Engineer: The target is methylmalonyl-CoA epimerase from Chloroflexota, possibly just one domain: MPFKIDHIAIVVENIEDALHVYRDALGLPLERIEDVPIEGVRTAFLPLPNGGGEIELVQPTQPDTGVAKFLRKRGEGIHHICLTVNDIEAAMRTLSARGLQVLEETPRLGAQGQKYVFIHPKSAHGVLLELYEKPE

The starting binder is this nanobody: QVQLVESGGGLVQPGGSLRLSCVASGFTFSNYAMNWFRQAPGKEREFVAGVYSGGGYKYYADSVKGRFTVSRDDAKNTVYLQMNSLKPEDTGVYYCKRREGKYYTALWGQGTQVTVSS

Computed backbone of the complex, before any changes:
């Protein structure tokens, strides 16, 4: 079951403009930017100090992706909240039994081998939730 | 081809100084955080120092604070480690690392040997 916020992903039109708020005004350090053409996004990563999770600023770079559609339809804003769990398969079973719609039948794998799933926003009052598997 | 190449290691007496360099190629270096790690014989690799994209934030292991300085020159695709007041405990192979990201795995250099001995 969830024990930490991993990140909050925010869709923005332009990362450099958003950095005026998140890096320059709020003082969050910019750790890195990843360009991911196959996913059609550019993402800036701003960790909070003391292991408080991170802000991800997500800029669409292609017109027909889920992030691009989000931006056109809803404008800039929070795209999803990611929570960490220590056993993703157990969490999927428990949450499904509790009536949440887990979008994947089996966990997806990230580039670091981390397992993750999404929960449909209908199950969470309009919020897209992501679960990452990480050790406590 | 994506790679990191360290240089600048060598043999130095206690109290001496060395400057390590790591030249990156094959990726947009300025976008990434860069780290230095070291490995003493029979030990695991341990974190030494890191620097965020653009050089805006630097951080150090407690054992090297005040003695080592990390820096970067994005125009030369190079990260540096200035090591002052060296101790025998600093002996080991020093590795440059492009820190793992959400969409990319870590990239490691081959290492450069630092030996601090009288």
């Amino acid at each position: 079951m969830p024990f930490k916020i991993d990140h909050i992903a925010i869709v923005v039109e332009n990362i450099e403009d958003a950095l005026h708020v998140y890096r320059d005004a709020l003082g969050l350090p910019l750790e890195r930017i990843e360009d991911v053409p196959i996913e059609g996004v550019r993402t800036a990563f701003l960790p909070l100090p003391n292991g408080g999770g991170e802000i991800e600023l997500v800029q669409p770079t292609q017109p027909d992706t889920g992030v691009a559609k989000f931006l056109r339809k809803r404008g800039e804003g929070i795209h999803h909240i990611c929570l960490t769990v220590n056993d993703i398969e157990a969490a999927m079973r428990t949450l499904s039994a509790r009536g949440l719609q887990v979008l994947e039948e089996t966990p997806r794998l990230g580039a670091q081998g981390q397992k993750y799933v999404f929960i449909h926003p209908k199950s969470a009052h309009g919020v897209l939730l992501e679960l990452y598997e990480k050790p406590e | 081809q994506v790679q990191l190449v360290e240089s600048g290691g060598g043999l130095v007496q206690p109290g001496g100084s060395l400057r390590l360099s790591c030249v990156a190629s094959g990726f947009t270096f300025s976008n990434y955080a860069m780290n230095w790690f070291r490995q003493a014989p029979g030990k695991e690799r341990e974190f030494v120092a890191g620097v965020y994209s653009g050089g805006g934030y630097k951080y150090y292991a407690d054992s090297v604070k005040g003695r080592f300085t990390v820096s970067r020159d994005d125009a030369k695709n190079t990260v540096y480690l200035q090591m002052n007041s060296l101790k025998p405990e600093d002996t080991g192979v020093y590795y440059c690392k492009r820190r793992e990201g959400k969409y990319y795995t870590a990239l490691w250099g081959q290492g450069t040997q630092v030996t601090v001995s009288s």

With each chain numbered sequentially, rather than by an antibody scheme, where is the site?

Analyst: It follows the target's Pro29 and Leu30 into an acidic strand, Glu31 to Val36, and includes the loop bearing Ala111 and Gln112. The binder's CDR1 and CDR2 hydrogen-bond to the strand, backbone to backbone, while CDR3 reaches Glu34 and Gln112. All structures and binding outcomes here are predicted, not measured.

Engineer: What does Y57W do in CDR2?

Analyst: It is predicted to weaken binding greatly. Binder Tyr57 rests on target Pro29, a common pairing of rings. With tryptophan there is no reliable placement of the binder, so excess bulk is only a possible cause.

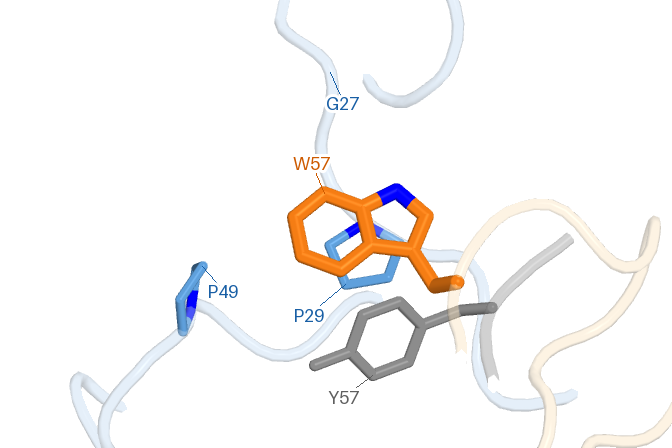
Y57W beside target Pro29, with the old side chain gray, the new one orange and target residues blue. Throughout, dashed lines are the polar contacts of just the one model drawn; the description keeps to bonds found in a majority of the models.

Engineer: And Y57F with Y103T in CDR3?

Analyst: Predicted affinity is far lower, and the complex becomes uncertain. Phenylalanine drops the hydroxyl at binder position 57, while threonine removes the ring lying against target Glu34 and Val36. Either could be responsible.

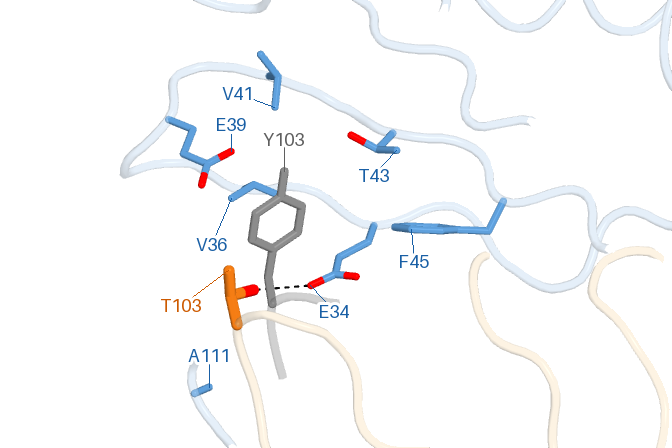
Y103T near target Glu34, Val36 and Glu39.

Engineer: How does a candidate with G101H and T105V, both in CDR3, fare?

Analyst: The calculation strongly disfavors it and settles on no binding arrangement. The backbone of binder Gly101 hydrogen-bonds to target Gln112, whereas Thr105 only grazes that loop. Adding a side chain to glycine might crowd the bond, but the replacements cannot be separated.

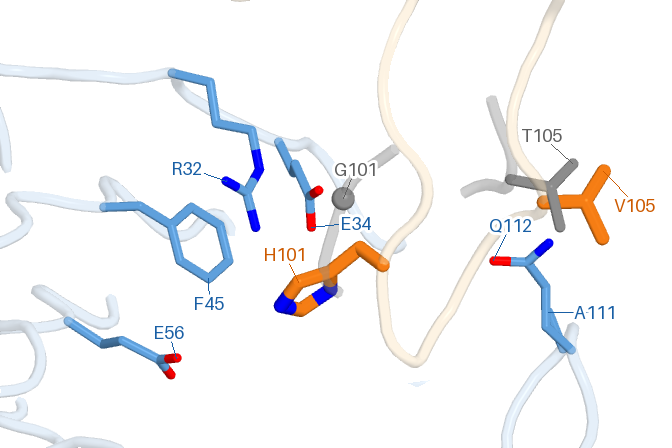
G101H and T105V near target Glu34, Ala111 and Gln112.

Engineer: What about R99H with Y104I in the same loop?

Analyst: They are expected to reduce affinity. Binder Arg99's salt bridge to target Glu31 becomes a hydrogen bond. Ile104 keeps the backbone bond to target Gln112, but loses tyrosine's packing on Glu34 and its hydrogen bond to the Asp35 backbone. Thinner contact with the strand may explain the loss.

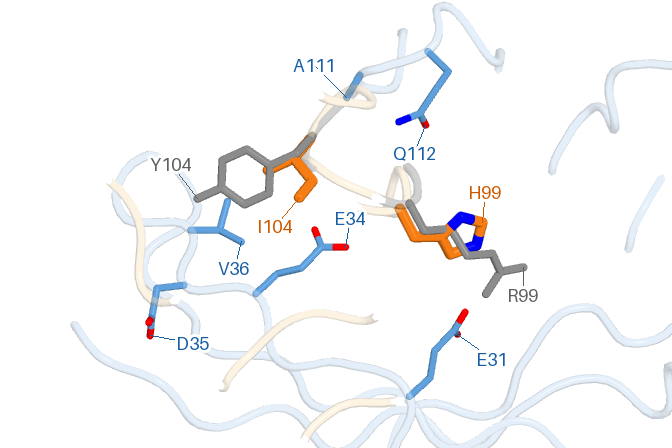
R99H and Y104I with target Glu31, Glu34, Asp35 and Gln112.

Engineer: Suppose Y52F in CDR2 accompanies G101F.

Analyst: That is a large predicted loss, without a trustworthy structure. Binder Tyr52 lies against target Pro29, Leu30, Glu31 and Pro47. Phenylalanine keeps that ring, so bulk at binder position 101 is the likelier suspect, though unproven.

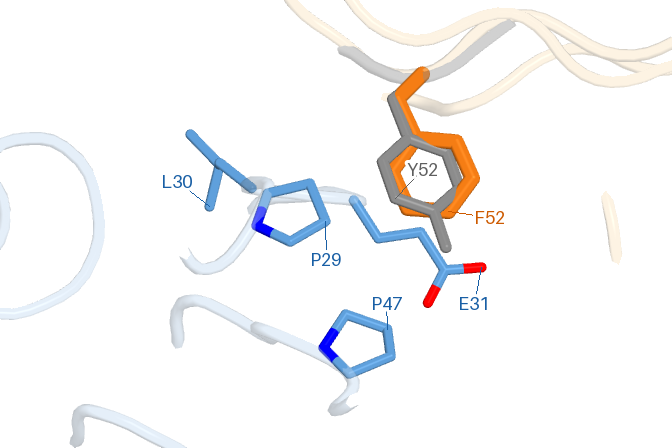
Y52F near target Pro29, Glu31 and Pro47, with the variant laid onto the earlier design's pose.

Engineer: What comes of S53L in CDR2 together with R99H?

Analyst: Predicted affinity falls sharply. Both positions engage target Glu31, binder Ser53 through its backbone and Arg99 through charge. Disturbing them together may matter, but the modelled complex is too uncertain to tell.

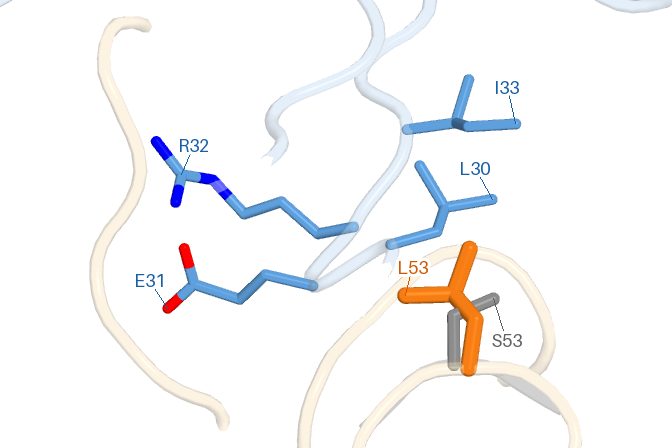
S53L beside target Leu30, Glu31 and Arg32.

Engineer: And Y57L with Y103H?

Analyst: This pair is heavily disfavored by the calculation, with no dependable docking. The binder gives up its aromatic ring at target Pro29 and offers a smaller, more polar one to Val36. The starting sequence remains the working design.

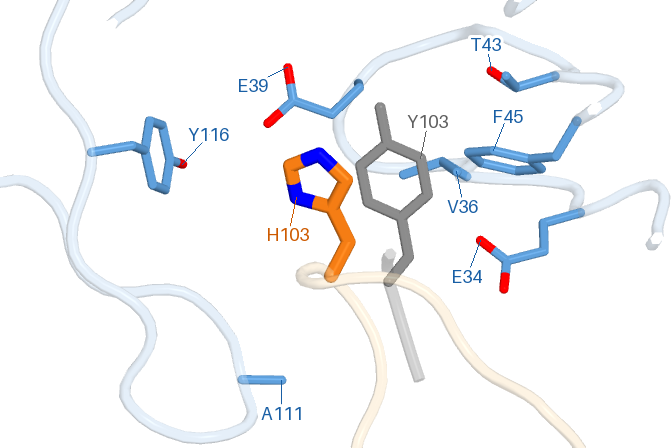
Y103H near target Glu34, Val36 and Glu39.

Engineer: What does T105P do alone?

Analyst: It is predicted to strengthen binding, and becomes the working design. Binder Thr105 brushes target Ala111 and Gln112; proline brushes only Gln112. Direct contact therefore explains little. Proline may restrain CDR3 in a useful shape, and binder Arg99 no longer sits near the like charge of target Arg32.

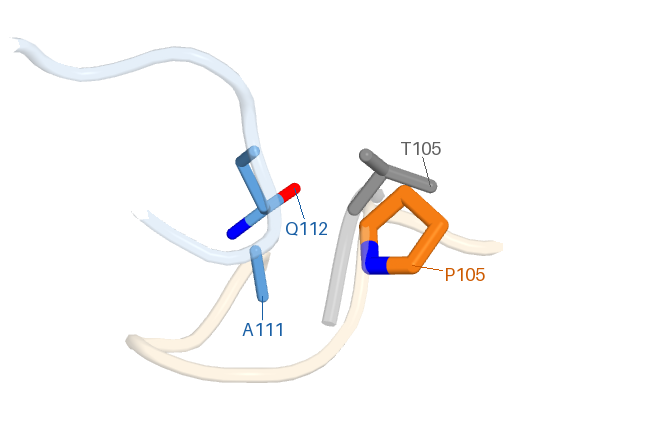
T105P beside target Ala111 and Gln112.

Engineer: On that background, what about S53V?

Analyst: It is expected to reduce affinity substantially. Binder Ser53 here touches target Leu30 and keeps its backbone bond to Glu31. Valine branches close to the backbone and might disturb that geometry in this setting, but no convincing complex emerges to show it.

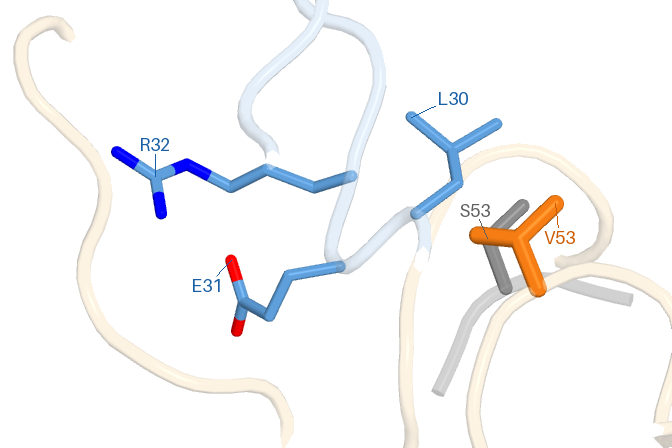
S53V beside target Leu30, Glu31 and Arg32.

Engineer: How about S53E with P105L?

Analyst: The predicted loss is large, and the binder's position is unresolved. Glutamate brings negative charge toward target Leu30 and Glu31, while leucine removes the favored proline near Gln112. Both are plausible costs.

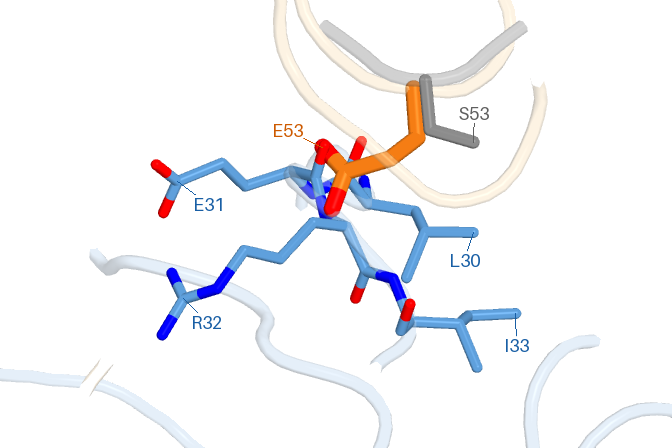
S53E near target Leu30 and Glu31, with the variant laid onto the earlier design's pose.

Engineer: What happens with Y103D?

Analyst: Predicted affinity is much lower, with no credible bound structure. Binder Tyr103 covers target Glu34, Val36 and Glu39. Aspartate probably sacrifices that packing and adds repulsion from the glutamates.

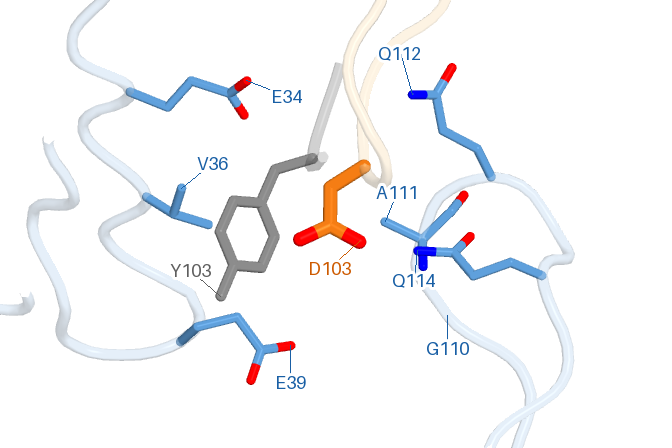
Y103D near target Glu34, Val36 and Glu39, with the variant laid onto the earlier design's pose.

Engineer: And S53D with Y103F?

Analyst: They are predicted to weaken binding markedly, leaving its geometry in doubt. Aspartate puts an acid near target Glu31, and phenylalanine removes a hydroxyl from the ring against Glu34 and Glu39. This candidate cannot show whether that hydroxyl matters.

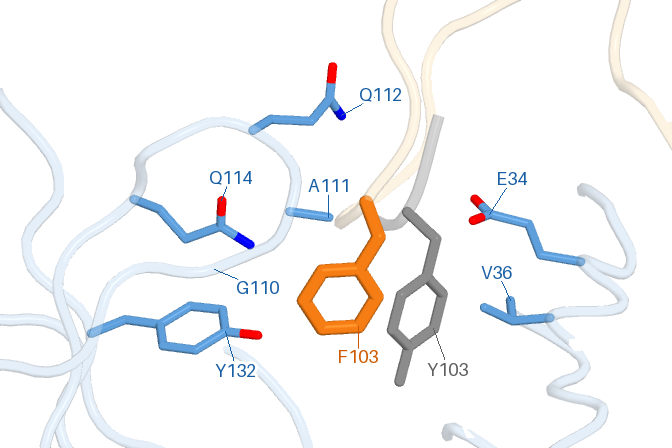
Y103F near target Glu34, Val36 and Gln112, with the variant laid onto the earlier design's pose.

Engineer: What about R99E with Y104H?

Analyst: The calculation favors them, and both enter the working design. Binder Glu99 loses the salt bridge to target Glu31 and makes no lasting contact. His104 still packs on target Glu34 and now hydrogen-bonds to it, giving up Val36 and the Asp35 backbone. These contacts do not readily explain the gain, but the salt bridge appears dispensable.

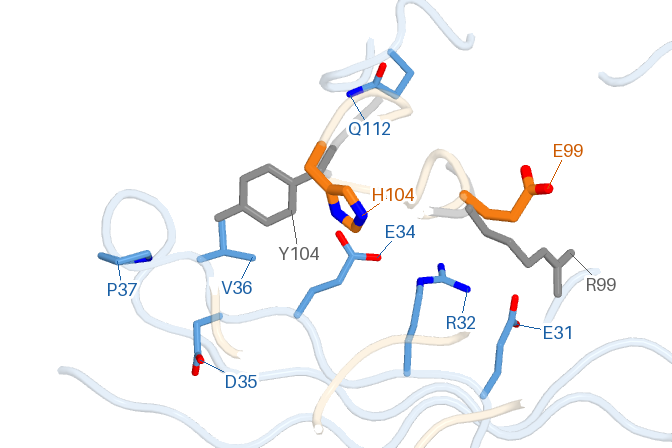
R99E and Y104H with target Glu31, Glu34, Asp35 and Val36.

Engineer: What if S53V is now combined with E100G in CDR3?

Analyst: That is a predicted gain, and both carry forward. Binder Val53 packs on target Leu30, and its backbone bond shifts from Glu31 to Leu30. Gly100 only skims target Arg32 and Gln112, where glutamate leaned on Gln112.

Elsewhere, binder Tyr32 gains packing on target Arg32 and Glu34, and binder Tyr57 hydrogen-bonds to the target's Gly27 backbone. Binder Lys102 loses its contacts with target Glu34, Phe45 and Glu56. Glycine's flexibility may let the interface resettle, but positions 99 and 104 have also changed since valine was tried alone, so no single replacement earns the credit.

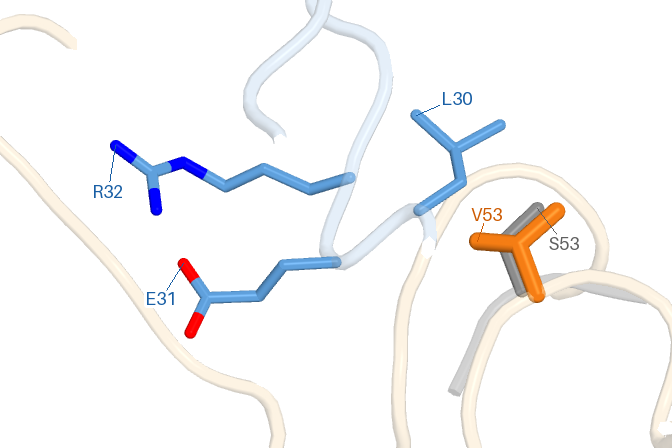
S53V against target Leu30, Glu31 and Arg32.

Engineer: And H104Y, which restores the original residue?

Analyst: It is expected to enhance affinity, and is kept. The binder trades histidine's hydrogen bond to target Glu34 for packing on both Glu34 and Asp35, plus a bond to the Asp35 backbone. The longer side chain seems to suit this strand, even though binder Tyr103 loses contact with target Phe45.

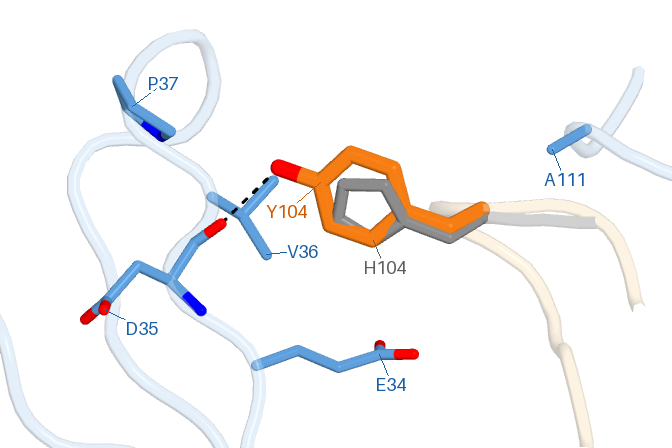
H104Y beside target Glu34, Asp35 and Val36.

Engineer: Which design is best overall?

Analyst: The one carrying S53V, R99E, E100G and T105P, with a confidently modelled interface and far higher predicted affinity than the start: QVQLVESGGGLVQPGGSLRLSCVASGFTFSNYAMNWFRQAPGKEREFVAGVYVGGGYKYYADSVKGRFTVSRDDAKNTVYLQMNSLKPEDTGVYYCKREGGKYYPALWGQGTQVTVSS

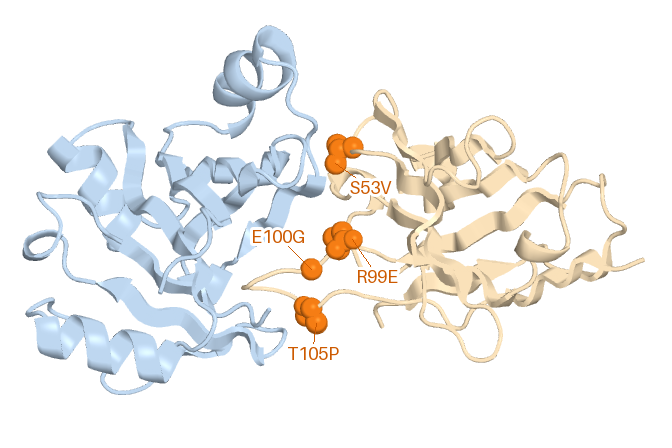
The final complex, with the target pale blue, the binder pale orange and side chains differing from the start as orange spheres.

Engineer: What does this target want from a binder?

Analyst: The predictions favor backbone pairing along the strand, with aromatic rings on either side. Binder Asn31, Ala33 and Val53 bond to the backbones of target Ile33, Glu31 and Leu30, respectively. Binder Tyr52 and Tyr57 cover target Pro29, binder Tyr32 lies on target Arg32 and Glu34, and Tyr103 meets target Val36 and Glu39. At binder position 104, tyrosine is directly preferred over histidine, probably for its reach to target Asp35.

In CDR3 they favor proline at 105 and retaining Gly101, whose backbone bonds to target Gln112 and Gln114. Binder Lys102 ends up against target Tyr116 and Tyr132, with a salt bridge to Glu130. A positive charge at 99 is unnecessary, and Val53 is favored only in the company of Glu99 and Gly100.

The clearest things to avoid are tryptophan at binder position 57 and aspartate at 103. Bulk at 101 and leucine or acids at 53 also look risky, though that evidence comes only from paired replacements.